# Tuning a two-helix minibinder against a sigma factor domain protein

The target comes from an RNA polymerase sigma factor 70 region 4 type 2 domain-containing protein of Candidatus Rhodoluna planktonica.

Target sequence: MDDARFVAIYREHSIKMSAFISRRAEMSDVEDLVADAFEIAWRKRNQAPVDNELGWLFTIANFVLANYQRKKMRRSRLLSLFSPEIAAPSAELVALKDFELAQAYRHLTSTEQQLIGLVYFDGLSVADAATVLKISPNAASIRLTRARAKLAAQLKGENQSQKIES

Starting design, an 80-residue minibinder: QKKKKKEERREDLKVMMEFLRKLMRRLRRKRDRIIKMGKESKKGGTSEEDQKRIRAALKKLERKLKRLKKMYKEIIKSFE

Co-folded model of the target and the binder:
Amino acid sequence: MDDARFVAIYREHSIKMSAFISRRAEMSDVEDLVADAFEIAWRKRNQAPVDNELGWLFTIANFVLANYQRKKMRRSRLLSLFSPEIAAPSAELVALKDFELAQAYRHLTSTEQQLIGLVYFDGLSVADAATVLKISPNAASIRLTRARAKLAAQLKGENQSQKIES
Amino acid sequence: QKKKKKEERREDLKVMMEFLRKLMRRLRRKRDRIIKMGKESKKGGTSEEDQKRIRAALKKLERKLKRLKKMYKEIIKSFE
């Protein structure tokens, strides 16, 4: 990737990158994490695949986030001795928005949940989400279709199991 | 067409340079706070482990500043 192309990618996608990171990190850390991702991408810009630059960039962002989340989990264990609210993870807060949707979401596999998150909450294309998860675009498309079908079935299936007692 | 393309490149560069300058200013302030914390820790009898953490944080931060300064200079040079 040449230098003019790199700077153009930053201009075009830095906002999407910030939004992606902001859903997975504390607000005060977002700008630093974006900078970490773009600094790594700059150093490795000659390794960027010519046909998948954006997917490659988001793979770097996901690596930065994974490292950040591991460090934060270690600190959270210590802080739970002093502040239980920090130990009450955001997963419970997400589930409070819509009980039926949260239940349907829990029936998805980990890969299905990640695909739903990357595509619908983060606004990535199916191809870019596939790159982040290290699966083929075709496999990502199939799994996303299955995930949507599972969500639709769970949201319509109010007669599931709760009525079998009679 | 040529003039429009040159203007886009100049605007792209301006946005990137402003981001790098803002980030380096923020990291310098963070460095200055850690240095101040290190001086106060020596006065307050802070543990050797905490002083080691402060030194490690400074070293990591200075490496990051050095890399960003290098990136800044390289990008400017390629747009000469």

None of these binders has been made or tested; all structures and outcomes are computed.

The site on the target is helical. It combines the nonpolar and aromatic residues F6, V7, Y10, A35 and W42 with the basic R11 and the acidic D3, E31, D32, D36 and E39. The binder's first helix lays M16 and F19 against target Y10, while its second brings M71, E74 and I75 to target W42.

## Round 1: M71F/E74Q/E80P

Following M71F/E74Q/E80P, the predicted complex is about as stable as the starting one. Binder F71 gains target F38 but loses F6. Binder Q74 keeps a hydrogen bond to target W42 without resting against it, and loop position 80 has no lasting contact either way. Gains and losses may cancel, and the starting design stays.

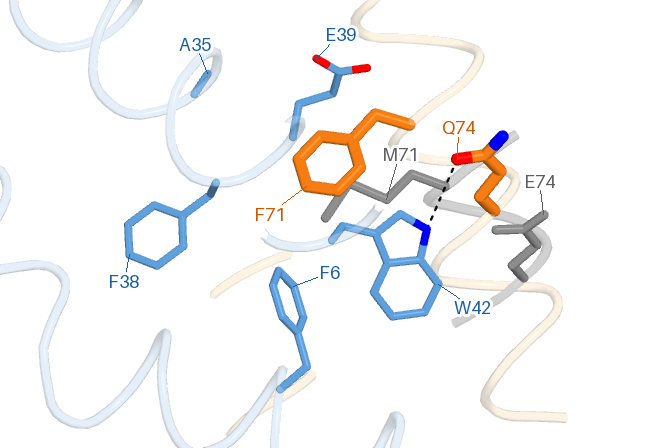
M71F/E74Q near target F6, F38, E39 and W42, with old side chains gray, new ones orange and target residues blue. Only one of the repeated predictions is pictured each time, with dashes for its possible hydrogen bonds; the text counts only contacts that most of the models share.

## Round 2: D12N/R53D/M71F

The verdict on D12N/R53D/M71F is improved predicted binding. Binder N12 replaces a salt bridge to target R11 with a hydrogen bond, and D53 only grazes target L78. Binder F71 now reaches target F38 while retaining F6, E39 and W42. A ring plausibly suits this aromatic cluster, but no single mutation can take the credit. All three are carried forward.

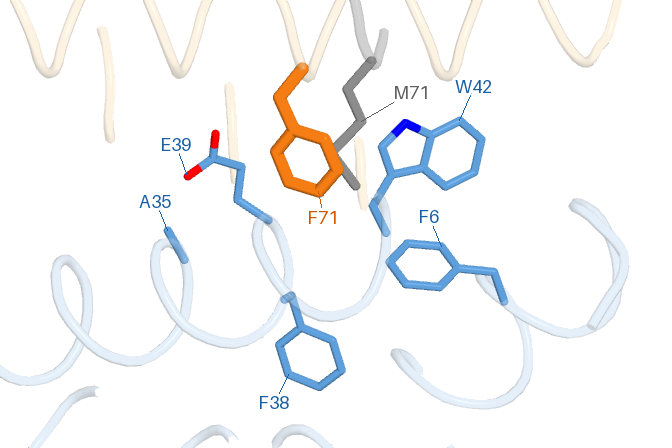
M71F among target F6, F38, E39 and W42.

## Round 3: E74I

The E74I variant is predicted to associate far less readily than the best design so far, and is dropped. It yields no reliable bound structure. Binder E74 hydrogen-bonds to target W42, which an isoleucine side chain cannot do, so that loss is a likely contributor.

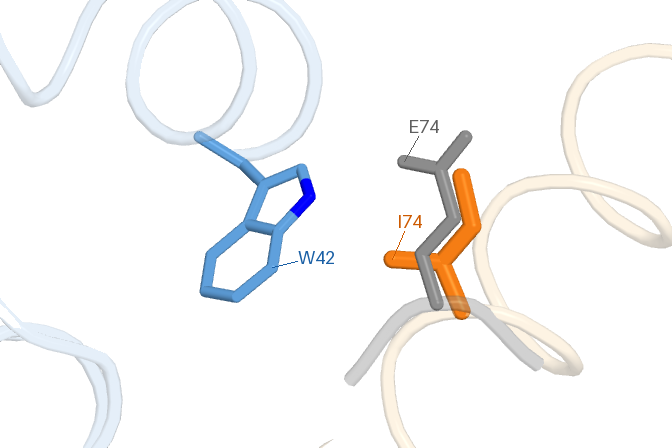
E74I beside target W42.

## Round 4: L20W/S78Y/F79N

Should L20W/S78Y/F79N be made, recognition of the target is expected to deteriorate sharply. Beforehand, binder L20 makes no consistent target contact, S78 hydrogen-bonds to target D3, and F79 covers target D3, A4 and V7. The variant cannot be placed with confidence, so added bulk and lost contacts both remain suspects. None of the mutations is kept.

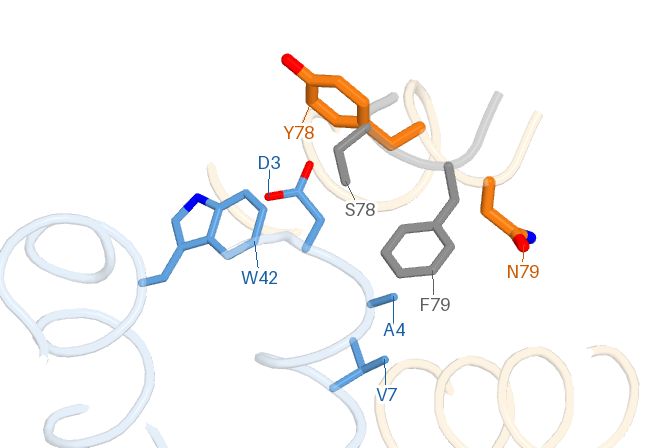
S78Y/F79N, laid onto the earlier design's pose, near target D3, A4, V7 and W42.

## Round 5: E74Y

Placed in the best design so far, E74Y shifts predicted binding strongly for the worse, and E74 stays. Again no trustworthy binding mode emerges. Tyrosine can form hydrogen bonds, but its large, neutral ring probably cannot reproduce glutamate's fit beside target W42.

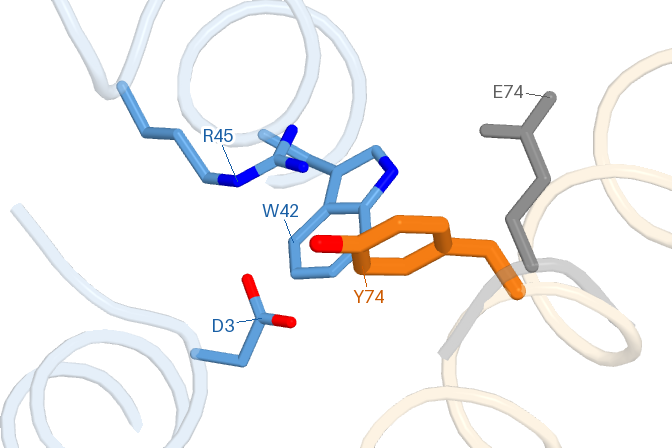
E74Y, laid onto the earlier design's pose, near target D3, W42 and R45.

## Round 6: F19H

Computed affinity following F19H turns out lower. Binder F19 spans target Y10, E31, V34 and A35, whereas the smaller, more polar histidine touches only Y10, adding a hydrogen bond to it. In this design that bond apparently does not repay the lost packing, and F19 remains.

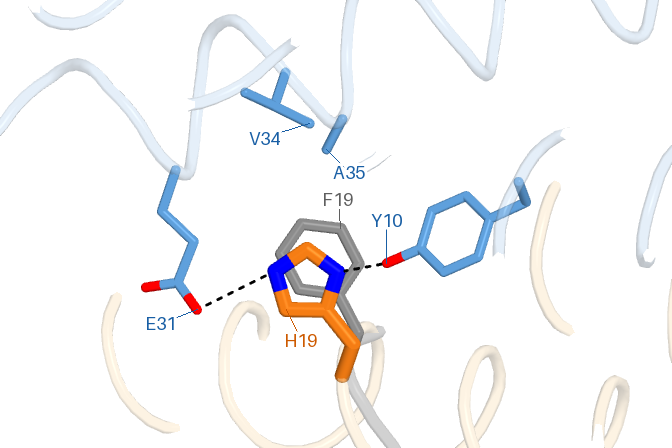
F19H facing target Y10, E31, V34 and A35.

## Round 7: K64R

Following K64R, the modelled complex is more stable. On the binder's second helix, K64 touches target D32 and forms a salt bridge with D36. Arginine lies against both, forms salt bridges with target D32 and E39, and hydrogen-bonds to the D32 backbone. Its broad guanidinium group seems well suited to this acidic patch. Binder R26 also gains a hydrogen bond to the backbone of target S28. K64R is kept.

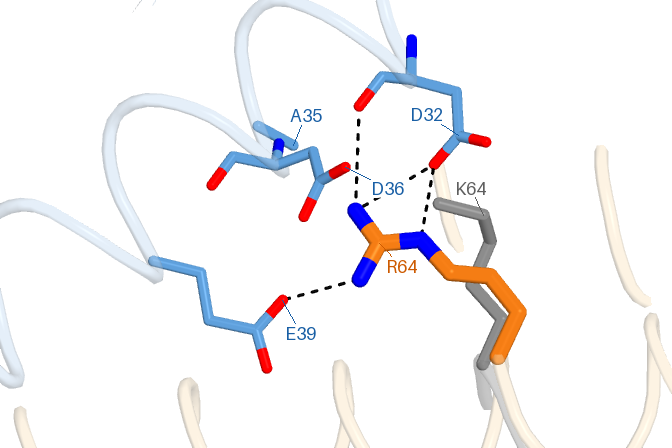
K64R beside target D32, A35, D36 and E39.

## Round 8: R9N

For R9N, the result is better predicted binding, and the mutation is carried forward. Binder R9, in the first helix, rests on target A4, while N9 only brushes A4 and V7. These contacts do not explain the gain.

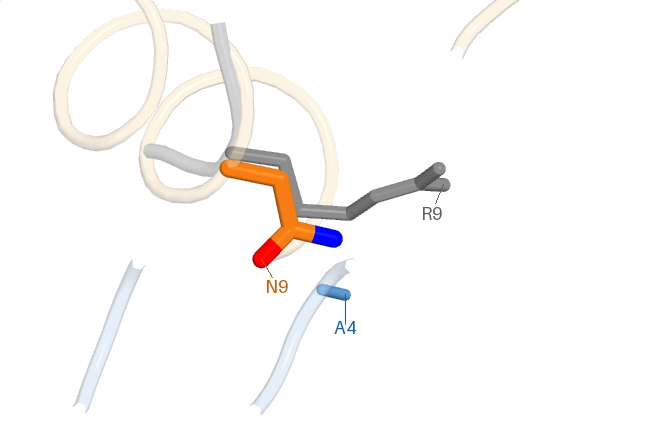
R9N near target A4.

## Round 9: R64N

The R64N variant is expected to associate much less readily than the best design so far. Binder N64 holds no lasting target contact, giving up the salt bridges to target D32 and E39 and the backbone hydrogen bond. Together with K64R, this suggests that the position needs reach and positive charge. R64 stays.

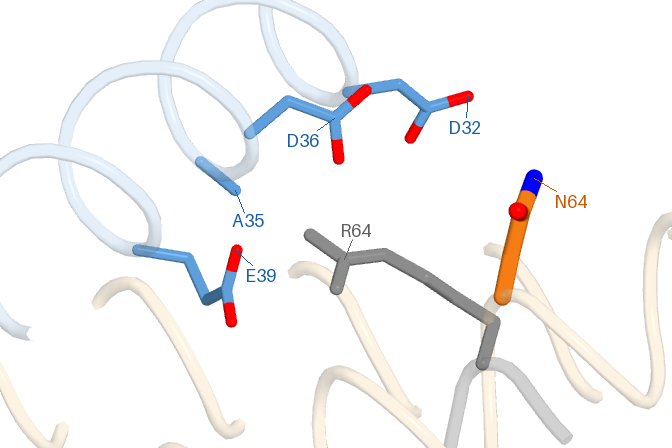
R64N beside target D32, A35, D36 and E39.

## Round 10: F19H

If F19H is made in the design now carrying R9N/K64R, predicted recognition continues about unaltered. Histidine again trades broad packing for a hydrogen bond to target Y10. The contacts do not show why the trade costs less here, but a mutation's effect can depend on the surrounding sequence. With no gain, F19 is retained.

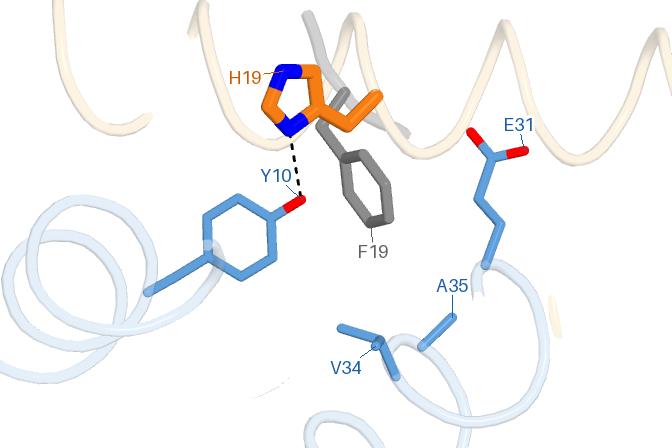
F19H facing target Y10, E31, V34 and A35.

## Round 11: F79Q

Added to the best design so far, F79Q shifts predicted binding favorably and is kept. At the end of the binder's second helix, F79 lies on target D3, A4 and V7. Glutamine preserves the D3 and V7 contacts and adds a hydrogen bond to the D3 backbone, suggesting that this edge of the site suits a long polar side chain. Binder N9 also settles against target A4, and binder I75 against target F6.

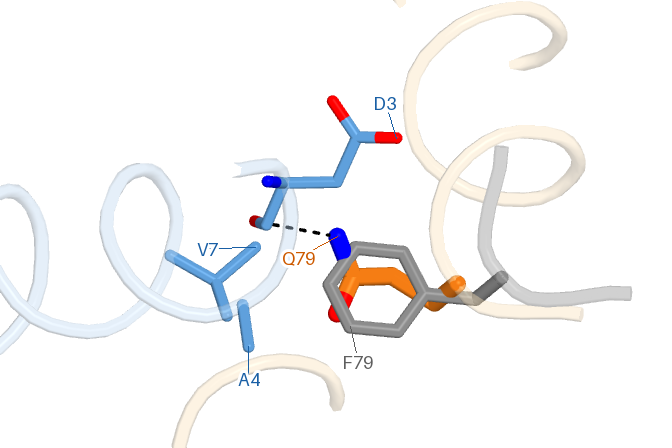
F79Q near target D3, A4 and V7.

## Round 12: M16L

Predicted affinity after M16L comes out lower, so M16 stays. This binder methionine touches both target F6 and Y10, but leucine reaches only Y10. Both side chains are hydrophobic, so the difference probably lies in methionine's longer, unbranched shape.

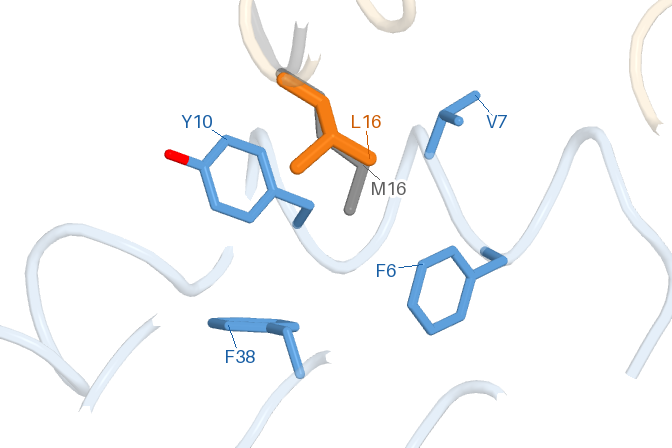
M16L near target F6, V7, Y10 and F38.

## Round 13: L23S

Following L23S, the computed complex is less stable. Binder L23 sits against target E31 and D32, whereas serine offers a hydrogen bond to D32. Its neighbours also rearrange. Binder R26 gains a salt bridge to target D32 but loses its bond to S28, R64 loses its salt bridge and hydrogen bond to D32, and binder K60 approaches the like charge of target K71. The losses appear to outweigh the gains, and L23 is retained.

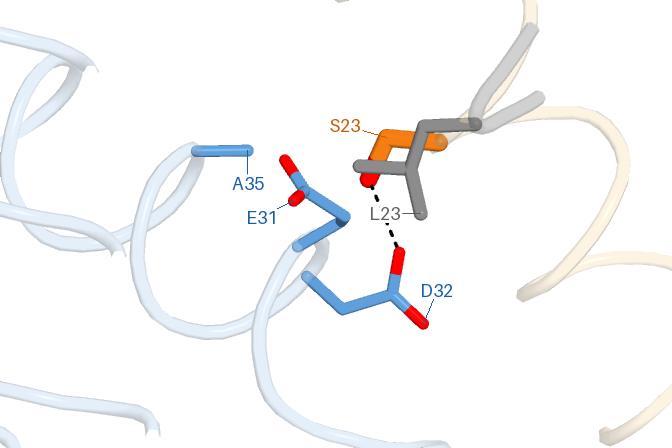
L23S beside target E31, D32 and A35.

## Round 14: E11R/V15A/F19H

The verdict on E11R/V15A/F19H is far poorer predicted binding, and the set is discarded. Beforehand, binder E11 grazes target R11, V15 rests on it, and F19 covers the patch beside target Y10. The variant has no dependable bound structure. Repulsion from target R11 and reduced packing are both plausible, but their effects cannot be separated.

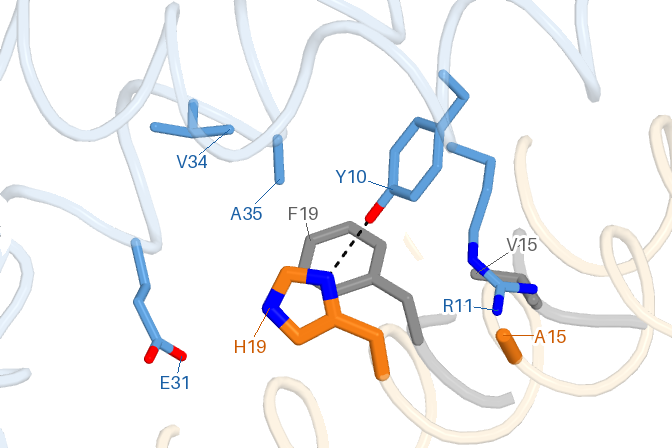
V15A/F19H near target Y10, R11, E31, V34 and A35.

## Round 15: E74S

The E74S variant is predicted to associate less readily than the best design so far, so E74 stays. Serine still hydrogen-bonds to target W42, leaving the decline unexplained by the contacts. Glutamate's length or charge may matter beyond that bond.

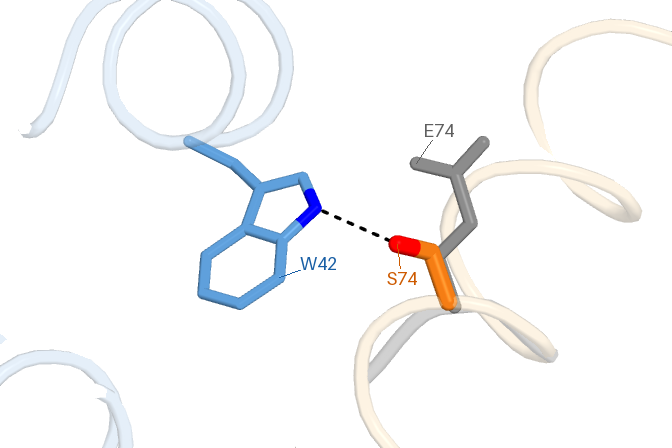
E74S beside target W42.

## The resulting design

The best design overall carries R9N/D12N/R53D/K64R/M71F/F79Q. It is predicted to bind far better than the start, and its interface is modelled with confidence.

Final sequence: QKKKKKEENRENLKVMMEFLRKLMRRLRRKRDRIIKMGKESKKGGTSEEDQKDIRAALKKLERRLKRLKKFYKEIIKSQE

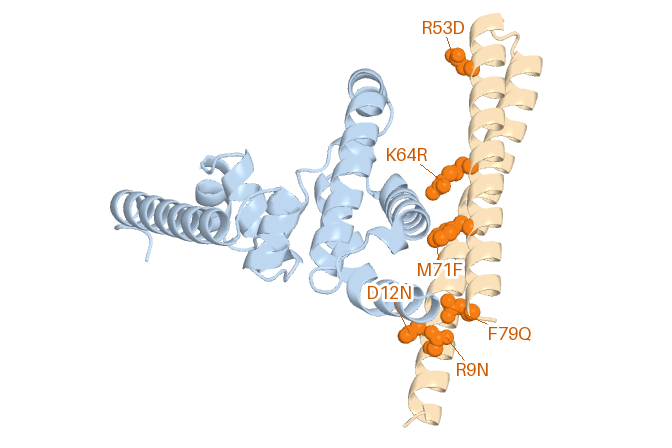
The whole final complex, with the target pale blue, the binder pale orange and side chains that differ from the start as orange spheres.

## What this target wants from a binder

On the binder's second helix, the predictions favor arginine at 64, reaching into the acidic patch of target D32, D36 and E39. They favor glutamate at 74 beside target W42, and glutamine at 79 to bond with the backbone of target D3. Binder F71 and I75 cover the target's aromatic cluster, although the benefit of F71 is never isolated.

On the first helix, they favor hydrophobic side chains large enough to span several target residues: methionine at 16 across F6 and Y10, and leucine at 23 across E31 and D32. Phenylalanine at 19 is a softer preference, since histidine matches it in one background. Binder N12 and V15 meet target R11, binder R26 pairs with target E31, and asparagine is preferred to arginine at 9 for reasons that remain unclear.

The predictions argue against a short, neutral residue at binder position 64, against less reach at 16 or 23, and against serine or, especially, isoleucine or tyrosine at 74. A new hydrogen bond appears most useful when most of the existing packing survives alongside it.